User: What surface does this nanobody cover on its target, a four helix bundle protein from an unclassified Prevotella?

Target, possibly one domain of the protein: MQERRENVIVKKSEKFADRIIKMCKYLSKKKTGDKDMINQIYRSGTSVGANVAESQYAQSRADFLTKMTIALKEANETHYWLGRLNSCGILTEKEYESINIDSEEIIKLLTSITGTVKNG

Starting nanobody: QVQLVESGGGLVQAEGSLRLSCLVSGDAFGTHSVGWYRQAPGKQREFVARINLRGGTKYADSVRGRFTISKDNSKKTLYLQMGSLQPEDTAVYYCRLPSTDGYWGQGTQVTVSS

The predicted pose of the binder on its target:
Amino acid sequence: MQERRENVIVKKSEKFADRIIKMCKYLSKKKTGDKDMINQIYRSGTSVGANVAESQYAQSRADFLTKMTIALKEANETHYWLGRLNSCGILTEKEYESINIDSEEIIKLLTSITGTVKNG
Amino acid sequence: QVQLVESGGGLVQAEGSLRLSCLVSGDAFGTHSVGWYRQAPGKQREFVARINLRGGTKYADSVRGRFTISKDNSKKTLYLQMGSLQPEDTAVYYCRLPSTDGYWGQGTQVTVSS
């Protein structure tokens, strides 16, 4: 039996939030990053999981779609900031690749979930 | 499952140009970053360029200004336009799709003669 996409996104977004928190702590200790940029990615990266978690208590299909759409918006914002951290030399290509794999998988899943809910 | 097929390598004179192509099978092309690495004889494989999911590009310092990465989503093809080629650009060039499984092409040889 294949695991539902909704269960997968809950687990992946929680793990992603933890990775973002750890990354932000790492960057803060190095004193090499822009403090404002780190704060932006902290907020957006952890908001993905927060909105996915809220969707599990949705009162309607429309409410669920709203929460998942917000999560997707936050995932796209996080993807943008990861690119900026790499472009500015704050993340190496290896560091960027590792966490960006996760961010792109989350975008793929949320895009699929929101698309299915809209059309069904 | 994802397959990556490079083409466009060959022998070229210094200051010449080549265009590499990488055909990516399946649906992974539009949902992942894709890029190019290279490996010269006796050296470790090194990053050349990548383009992320939303089109953001990054280049190694050694190729910035001379190489251009691009993609055509309708053809599922990644390109590397290489200009002002020098002998130190001689290497096997690999297409890469970073993912949980991580995929590499078989490589295409680029040789730049002086």

Reply: It covers a helical, largely polar face. Target Glu93, Glu97, Glu104 and Glu105 supply negative charge, Asn76, Asn86 and Asn100 offer hydrogen bonds, and His79, Tyr96, Ile101 and Ile107 provide packing surfaces. Numbering is sequential along each chain, not an antibody scheme. All structures and binding outcomes here are computed judgments of a modelled interface, not measurements.

User: Every change is to the nanobody. What does lysine in place of Ser33 do to binding?

Reply: Negative, strongly so in the prediction. This CDR1 serine hydrogen-bonds to target Asn100 and Glu104, and with lysine no reliable complex emerges. Despite the acid nearby, a long side chain probably lacks room.

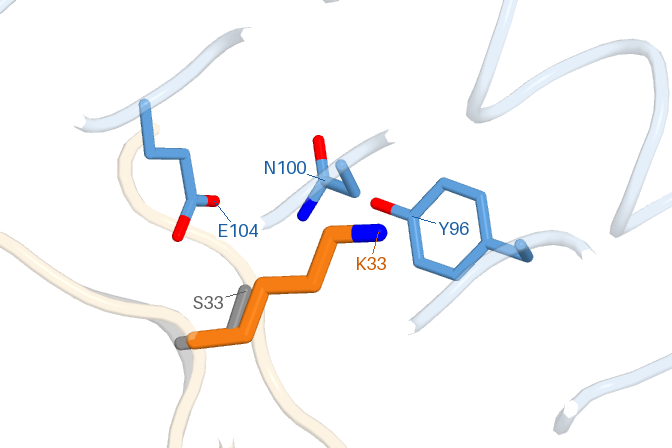
Lysine (orange) in place of Ser33 (gray), overlaid on the earlier pose, with target Tyr96, Asn100 and Glu104 (blue). Here and below, any dashes link polar atoms that lie close in one sampled model; the text counts only contacts that most of the models share.

User: Is methionine in place of Arg50 worth pursuing?

Reply: No, predicted binding is far worse. This CDR2 arginine forms a salt bridge with target Glu93, hydrogen-bonds to Asn86 and lies against Tyr96. Methionine lacks its charge and hydrogen-bond donors, and the placement becomes uncertain.

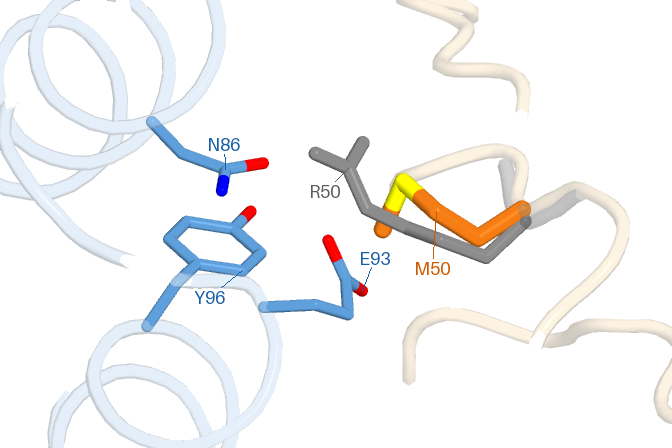
Methionine in place of Arg50, overlaid on the earlier pose, with target Asn86, Glu93 and Tyr96.

User: Can phenylalanine in place of Leu53 out-bind the working design?

Reply: No, it is predicted to fall short. The CDR2 leucine rests against target Glu104 and Ile107. The ring does too, and reaches His79, but this position's backbone hydrogen bond to Glu104 disappears, as do those from binder Ser33 to target Asn100 and binder Asn52 to target Tyr96. Gains elsewhere, including a salt bridge from binder Lys58 to target Glu93, apparently fail to compensate.

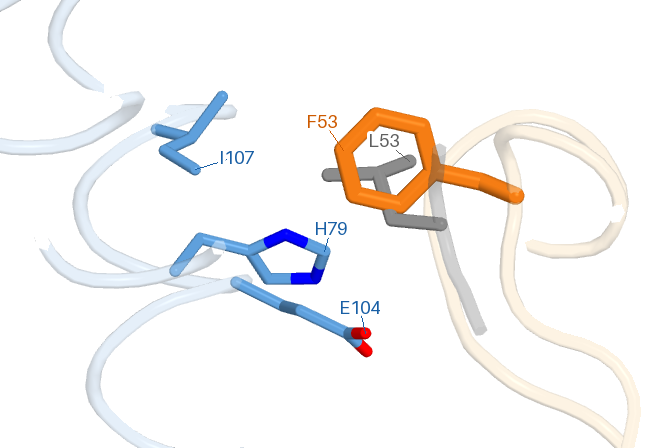
Phenylalanine in place of Leu53, with target His79, Glu104 and Ile107.

User: What is the effect of histidine in place of Leu53?

Reply: Sharply negative, as modelled, with no dependable binding position. Both rings suggest that leucine's branched aliphatic shape better suits the spot beside target Ile107.

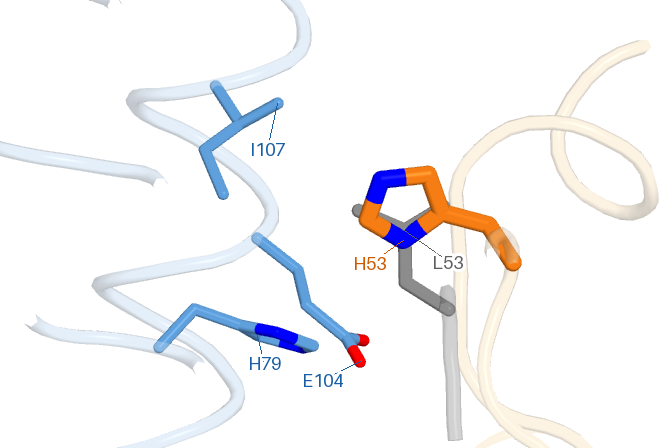
Histidine in place of Leu53, with target His79, Glu104 and Ile107.

User: Is glycine in place of Pro98 worth following up?

Reply: No, it is expected to bind much worse. This CDR3 proline sits against target Glu97 and Ile101. Glycine removes that side-chain surface and may loosen the loop, and the docking becomes unreliable.

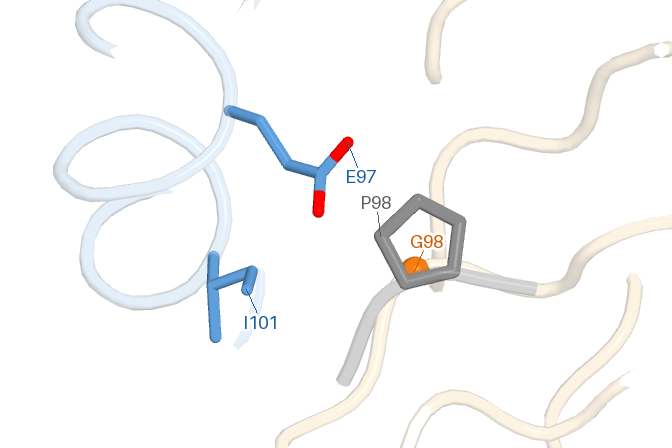
Glycine in place of Pro98, overlaid on the earlier pose, with target Glu97 and Ile101.

User: Can threonine in place of Arg96 beat the working design?

Reply: No, it falls far short in the prediction. The CDR3 arginine forms a salt bridge with target Glu97, which short, neutral threonine cannot replace. No convincing complex remains.

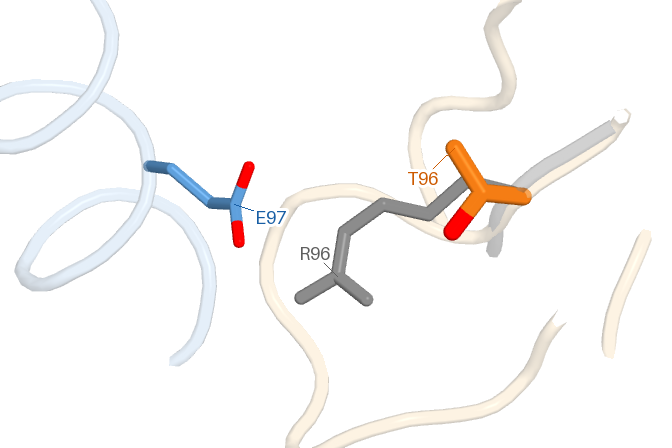
Threonine in place of Arg96, overlaid on the earlier pose, with target Glu97.

User: How does proline in place of Arg50 affect binding?

Reply: Very negatively, by prediction, leaving the orientation unresolved. Proline offers none of arginine's polar links to target Asn86 and Glu93, and may also distort the nanobody's strand.

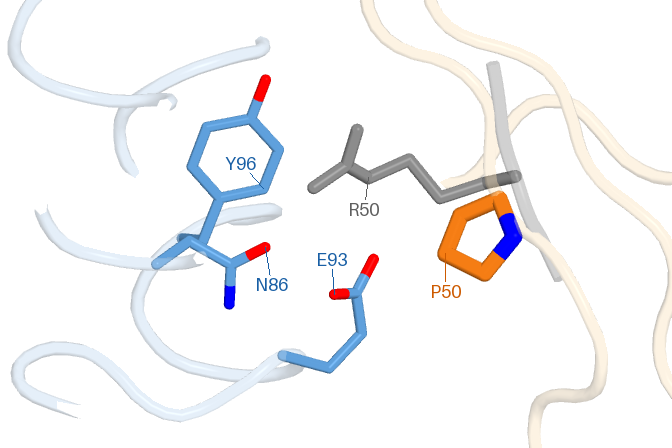
Proline in place of Arg50, overlaid on the earlier pose, with target Asn86, Glu93 and Tyr96.

User: Is lysine in place of Arg50 worth pursuing?

Reply: No, computed binding is far worse, without a trustworthy pose. Positive charge alone seems insufficient. Arginine's broad, flat tip may be needed to engage target Asn86 and Glu93 together while lying against Tyr96.

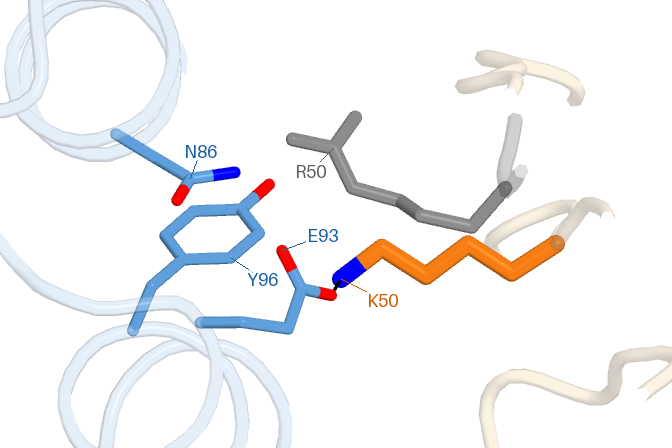
Lysine in place of Arg50, with target Asn86, Glu93 and Tyr96.

User: Can aspartate in place of Asn52 outdo the working design?

Reply: No, its predicted binding is weaker. It keeps this CDR2 position's contact with target His79 but loses the hydrogen bond to Tyr96. Binder Ser33 and Leu53 also lose hydrogen bonds, though binder Lys58 gains a salt bridge to target Glu93. Trading an amide for a negative charge plausibly suits this acidic face poorly.

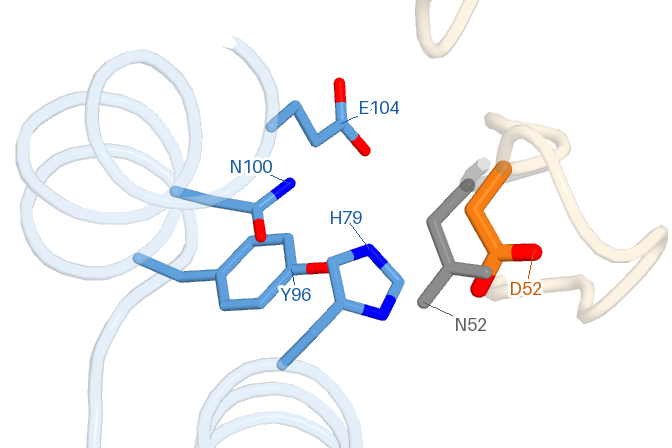
Aspartate in place of Asn52, with target His79, Tyr96, Asn100 and Glu104.

User: What does tyrosine in place of Arg50 do?

Reply: The predicted effect is heavily negative, and the nanobody finds no clear seat. Tyrosine can pack and hydrogen-bond, but cannot restore the salt bridge to target Glu93.

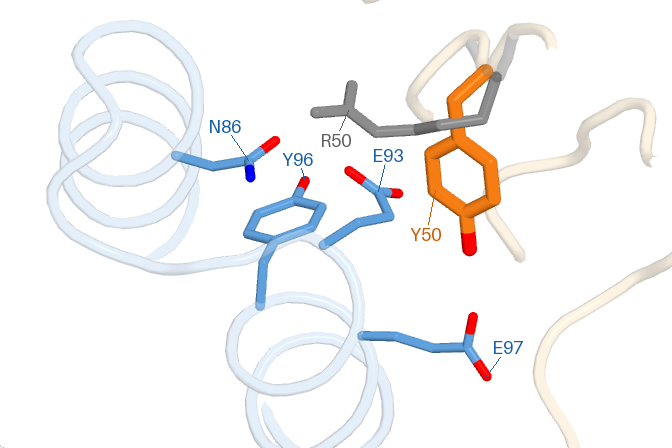
Tyrosine in place of Arg50, overlaid on the earlier pose, with target Asn86, Glu93, Tyr96 and Glu97.

User: Is lysine in place of Arg54 worth taking further?

Reply: Yes, it is predicted to bind better, and it becomes the working design. Like arginine at this CDR2 position, lysine hydrogen-bonds to target Asn76 and leans on His79. Binder Thr31 loses contact with target Lys108, so the contacts do not explain the gain.

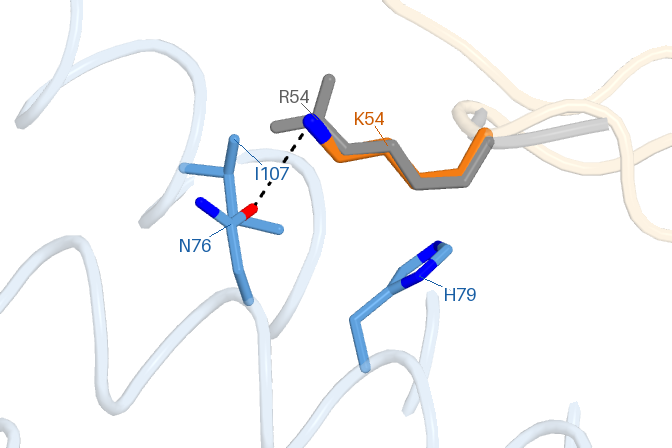
Lysine in place of Arg54, with target Asn76, His79 and Ile107.

User: Can histidine in place of Lys54 out-bind that design?

Reply: No, it is predicted to fall well behind. Contacts with target Asn76 and His79 persist, but hydrogen bonds from binder Asn52 to target Tyr96 and from binder Leu53's backbone to target Glu104 vanish. The shorter, mostly neutral ring may shift the loop.

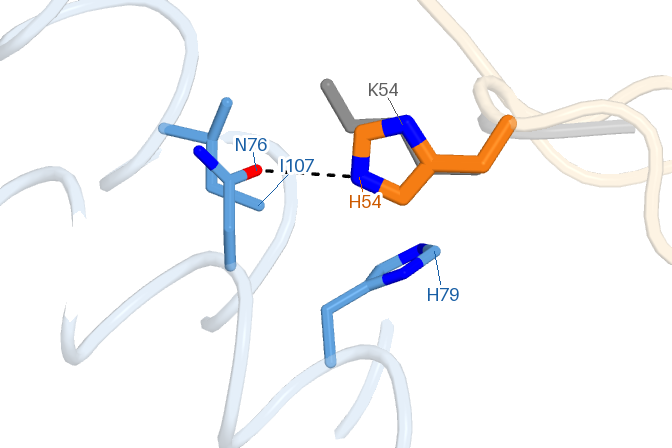
Histidine in place of Lys54, with target Asn76, His79 and Ile107.

User: What is the effect of isoleucine in place of Ser99?

Reply: Negative, as computed. This CDR3 serine only grazes target Ile101, whereas isoleucine presses against it. The added hydrophobic contact looks sensible and leaves the decline unexplained.

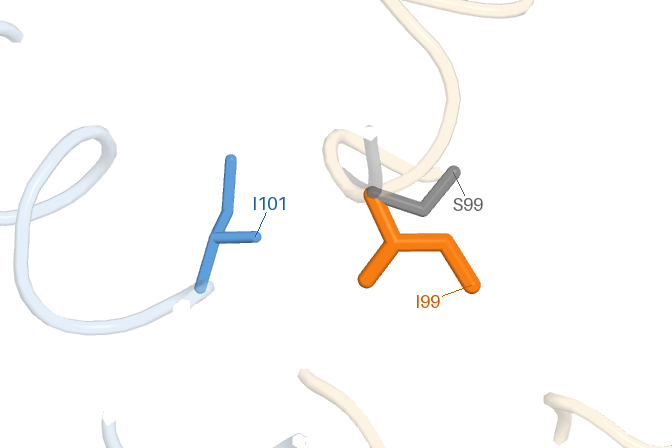
Isoleucine in place of Ser99, with target Ile101.

User: Is isoleucine in place of Pro98 worth pursuing?

Reply: Yes, predicted binding improves, and it joins Lys54 in the working design. Isoleucine touches the same target residues as proline, Glu97 and Ile101. Given the glycine result, nonpolar bulk seems useful here, and isoleucine may fill the space better.

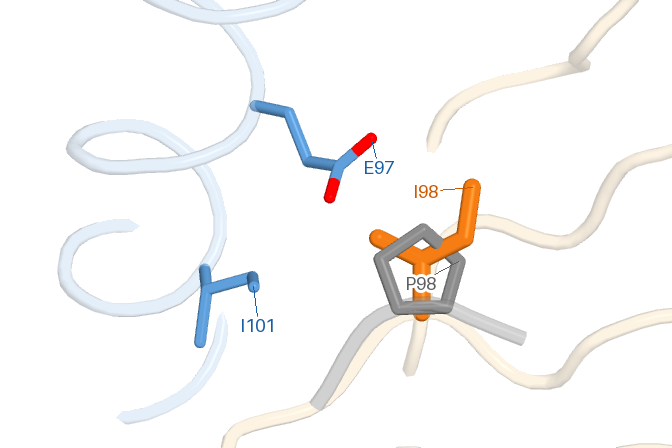
Isoleucine in place of Pro98, with target Glu97 and Ile101.

User: Can asparagine in place of Ser33 surpass the working design?

Reply: No, it trails badly in the prediction, with no credible docking. Asparagine could in principle replace serine's hydrogen bonds to target Asn100 and Glu104, so, as with lysine, size is the likely obstacle.

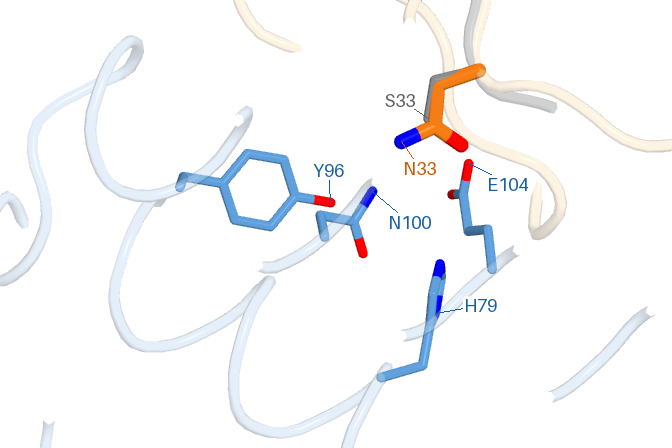
Asparagine in place of Ser33, overlaid on the earlier pose, with target Tyr96, Asn100 and Glu104.

User: What is the effect of threonine in place of Ser99?

Reply: Neutral, as modelled, so serine stays. Both side chains just brush target Ile101, and the extra methyl group appears to matter little.

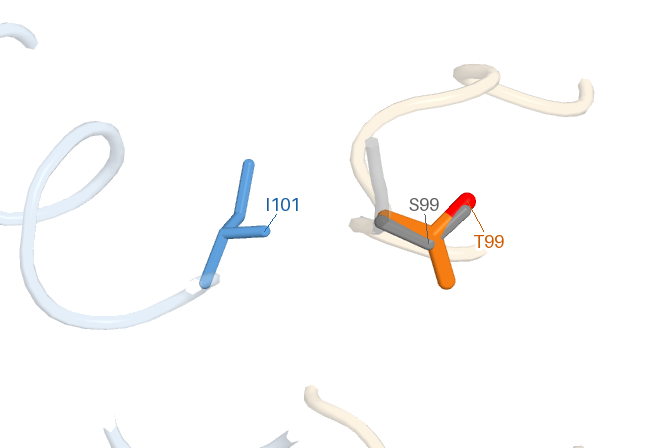
Threonine in place of Ser99, with target Ile101.

User: Is leucine in place of Asn52 worth exploring?

Reply: No, expected binding is much worse, and the placement is doubtful. Leucine resembles asparagine in shape but cannot supply its hydrogen bond to target Tyr96.

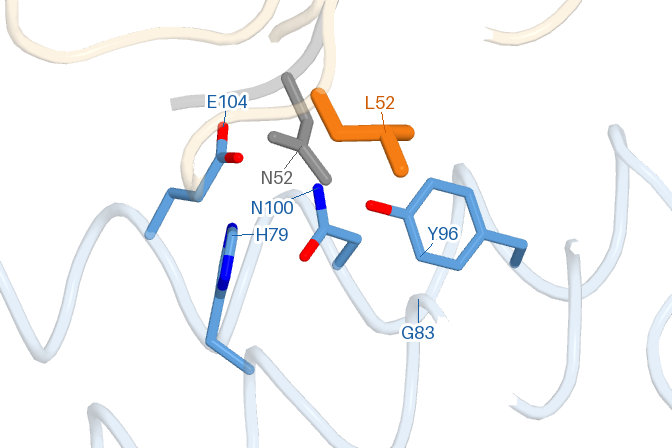
Leucine in place of Asn52, overlaid on the earlier pose, with target His79, Tyr96 and Glu104.

User: Can methionine in place of Asn52 out-bind the working design?

Reply: No, it is predicted to fall far short, without a settled pose. Flexibility apparently cannot replace the bond to target Tyr96. With aspartate and leucine, this points to a preference for a neutral amide.

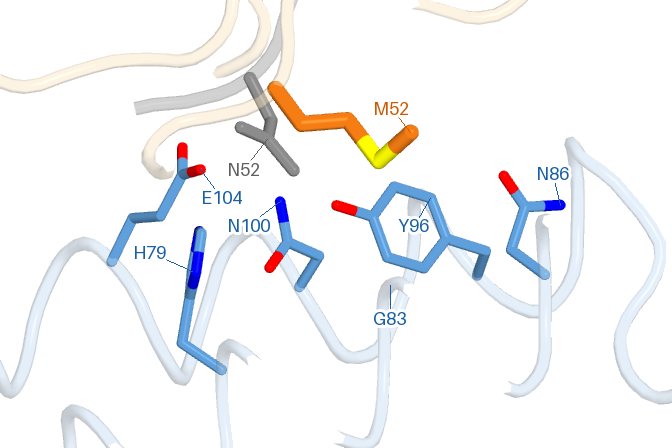
Methionine in place of Asn52, overlaid on the earlier pose, with target His79, Tyr96 and Glu104.

User: Which design is best overall?

Reply: The one with lysine in place of Arg54 and isoleucine in place of Pro98. It is predicted to bind far better than the start, with moderate confidence in the interface. In this model, binder Lys54 touches target His79 without the hydrogen bond to Asn76, and binder Thr31 again meets target Lys108.

Final nanobody: QVQLVESGGGLVQAEGSLRLSCLVSGDAFGTHSVGWYRQAPGKQREFVARINLKGGTKYADSVRGRFTISKDNSKKTLYLQMGSLQPEDTAVYYCRLISTDGYWGQGTQVTVSS

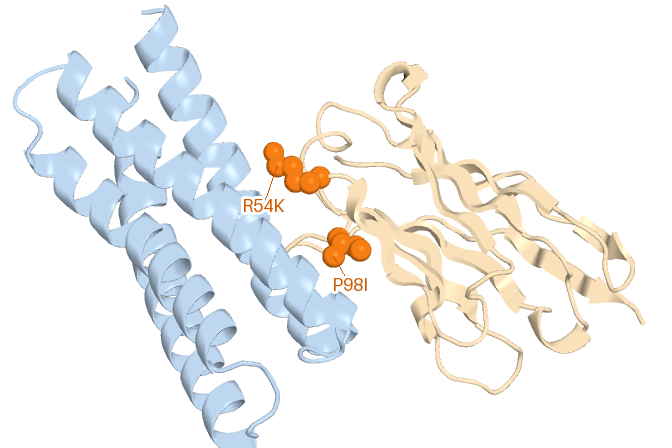
The final complex, target pale blue and binder pale orange, with the changed side chains at positions 54 and 98 as orange spheres.

User: What does this target want from a binder?

Reply: The predictions favor arginines at binder positions 50 and 96, paired with target Glu93 and Glu97. They favor small, polar Ser33 against target Asn100 and Glu104, and neutral Asn52 bonding to target Tyr96. Nonpolar packing suits binder Leu53 beside target Ile107 and binder Ile98 beside target Ile101, while lysine does best at binder position 54, by target His79. Framework Tyr37 and Phe47 also meet target Glu97 and Glu93, though neither is varied here.

On the binder, the predictions argue against replacing either arginine, even with lysine at 50, and against larger side chains at 33, acidic or hydrophobic ones at 52, rings at 53 or 54, glycine at 98 and isoleucine at 99.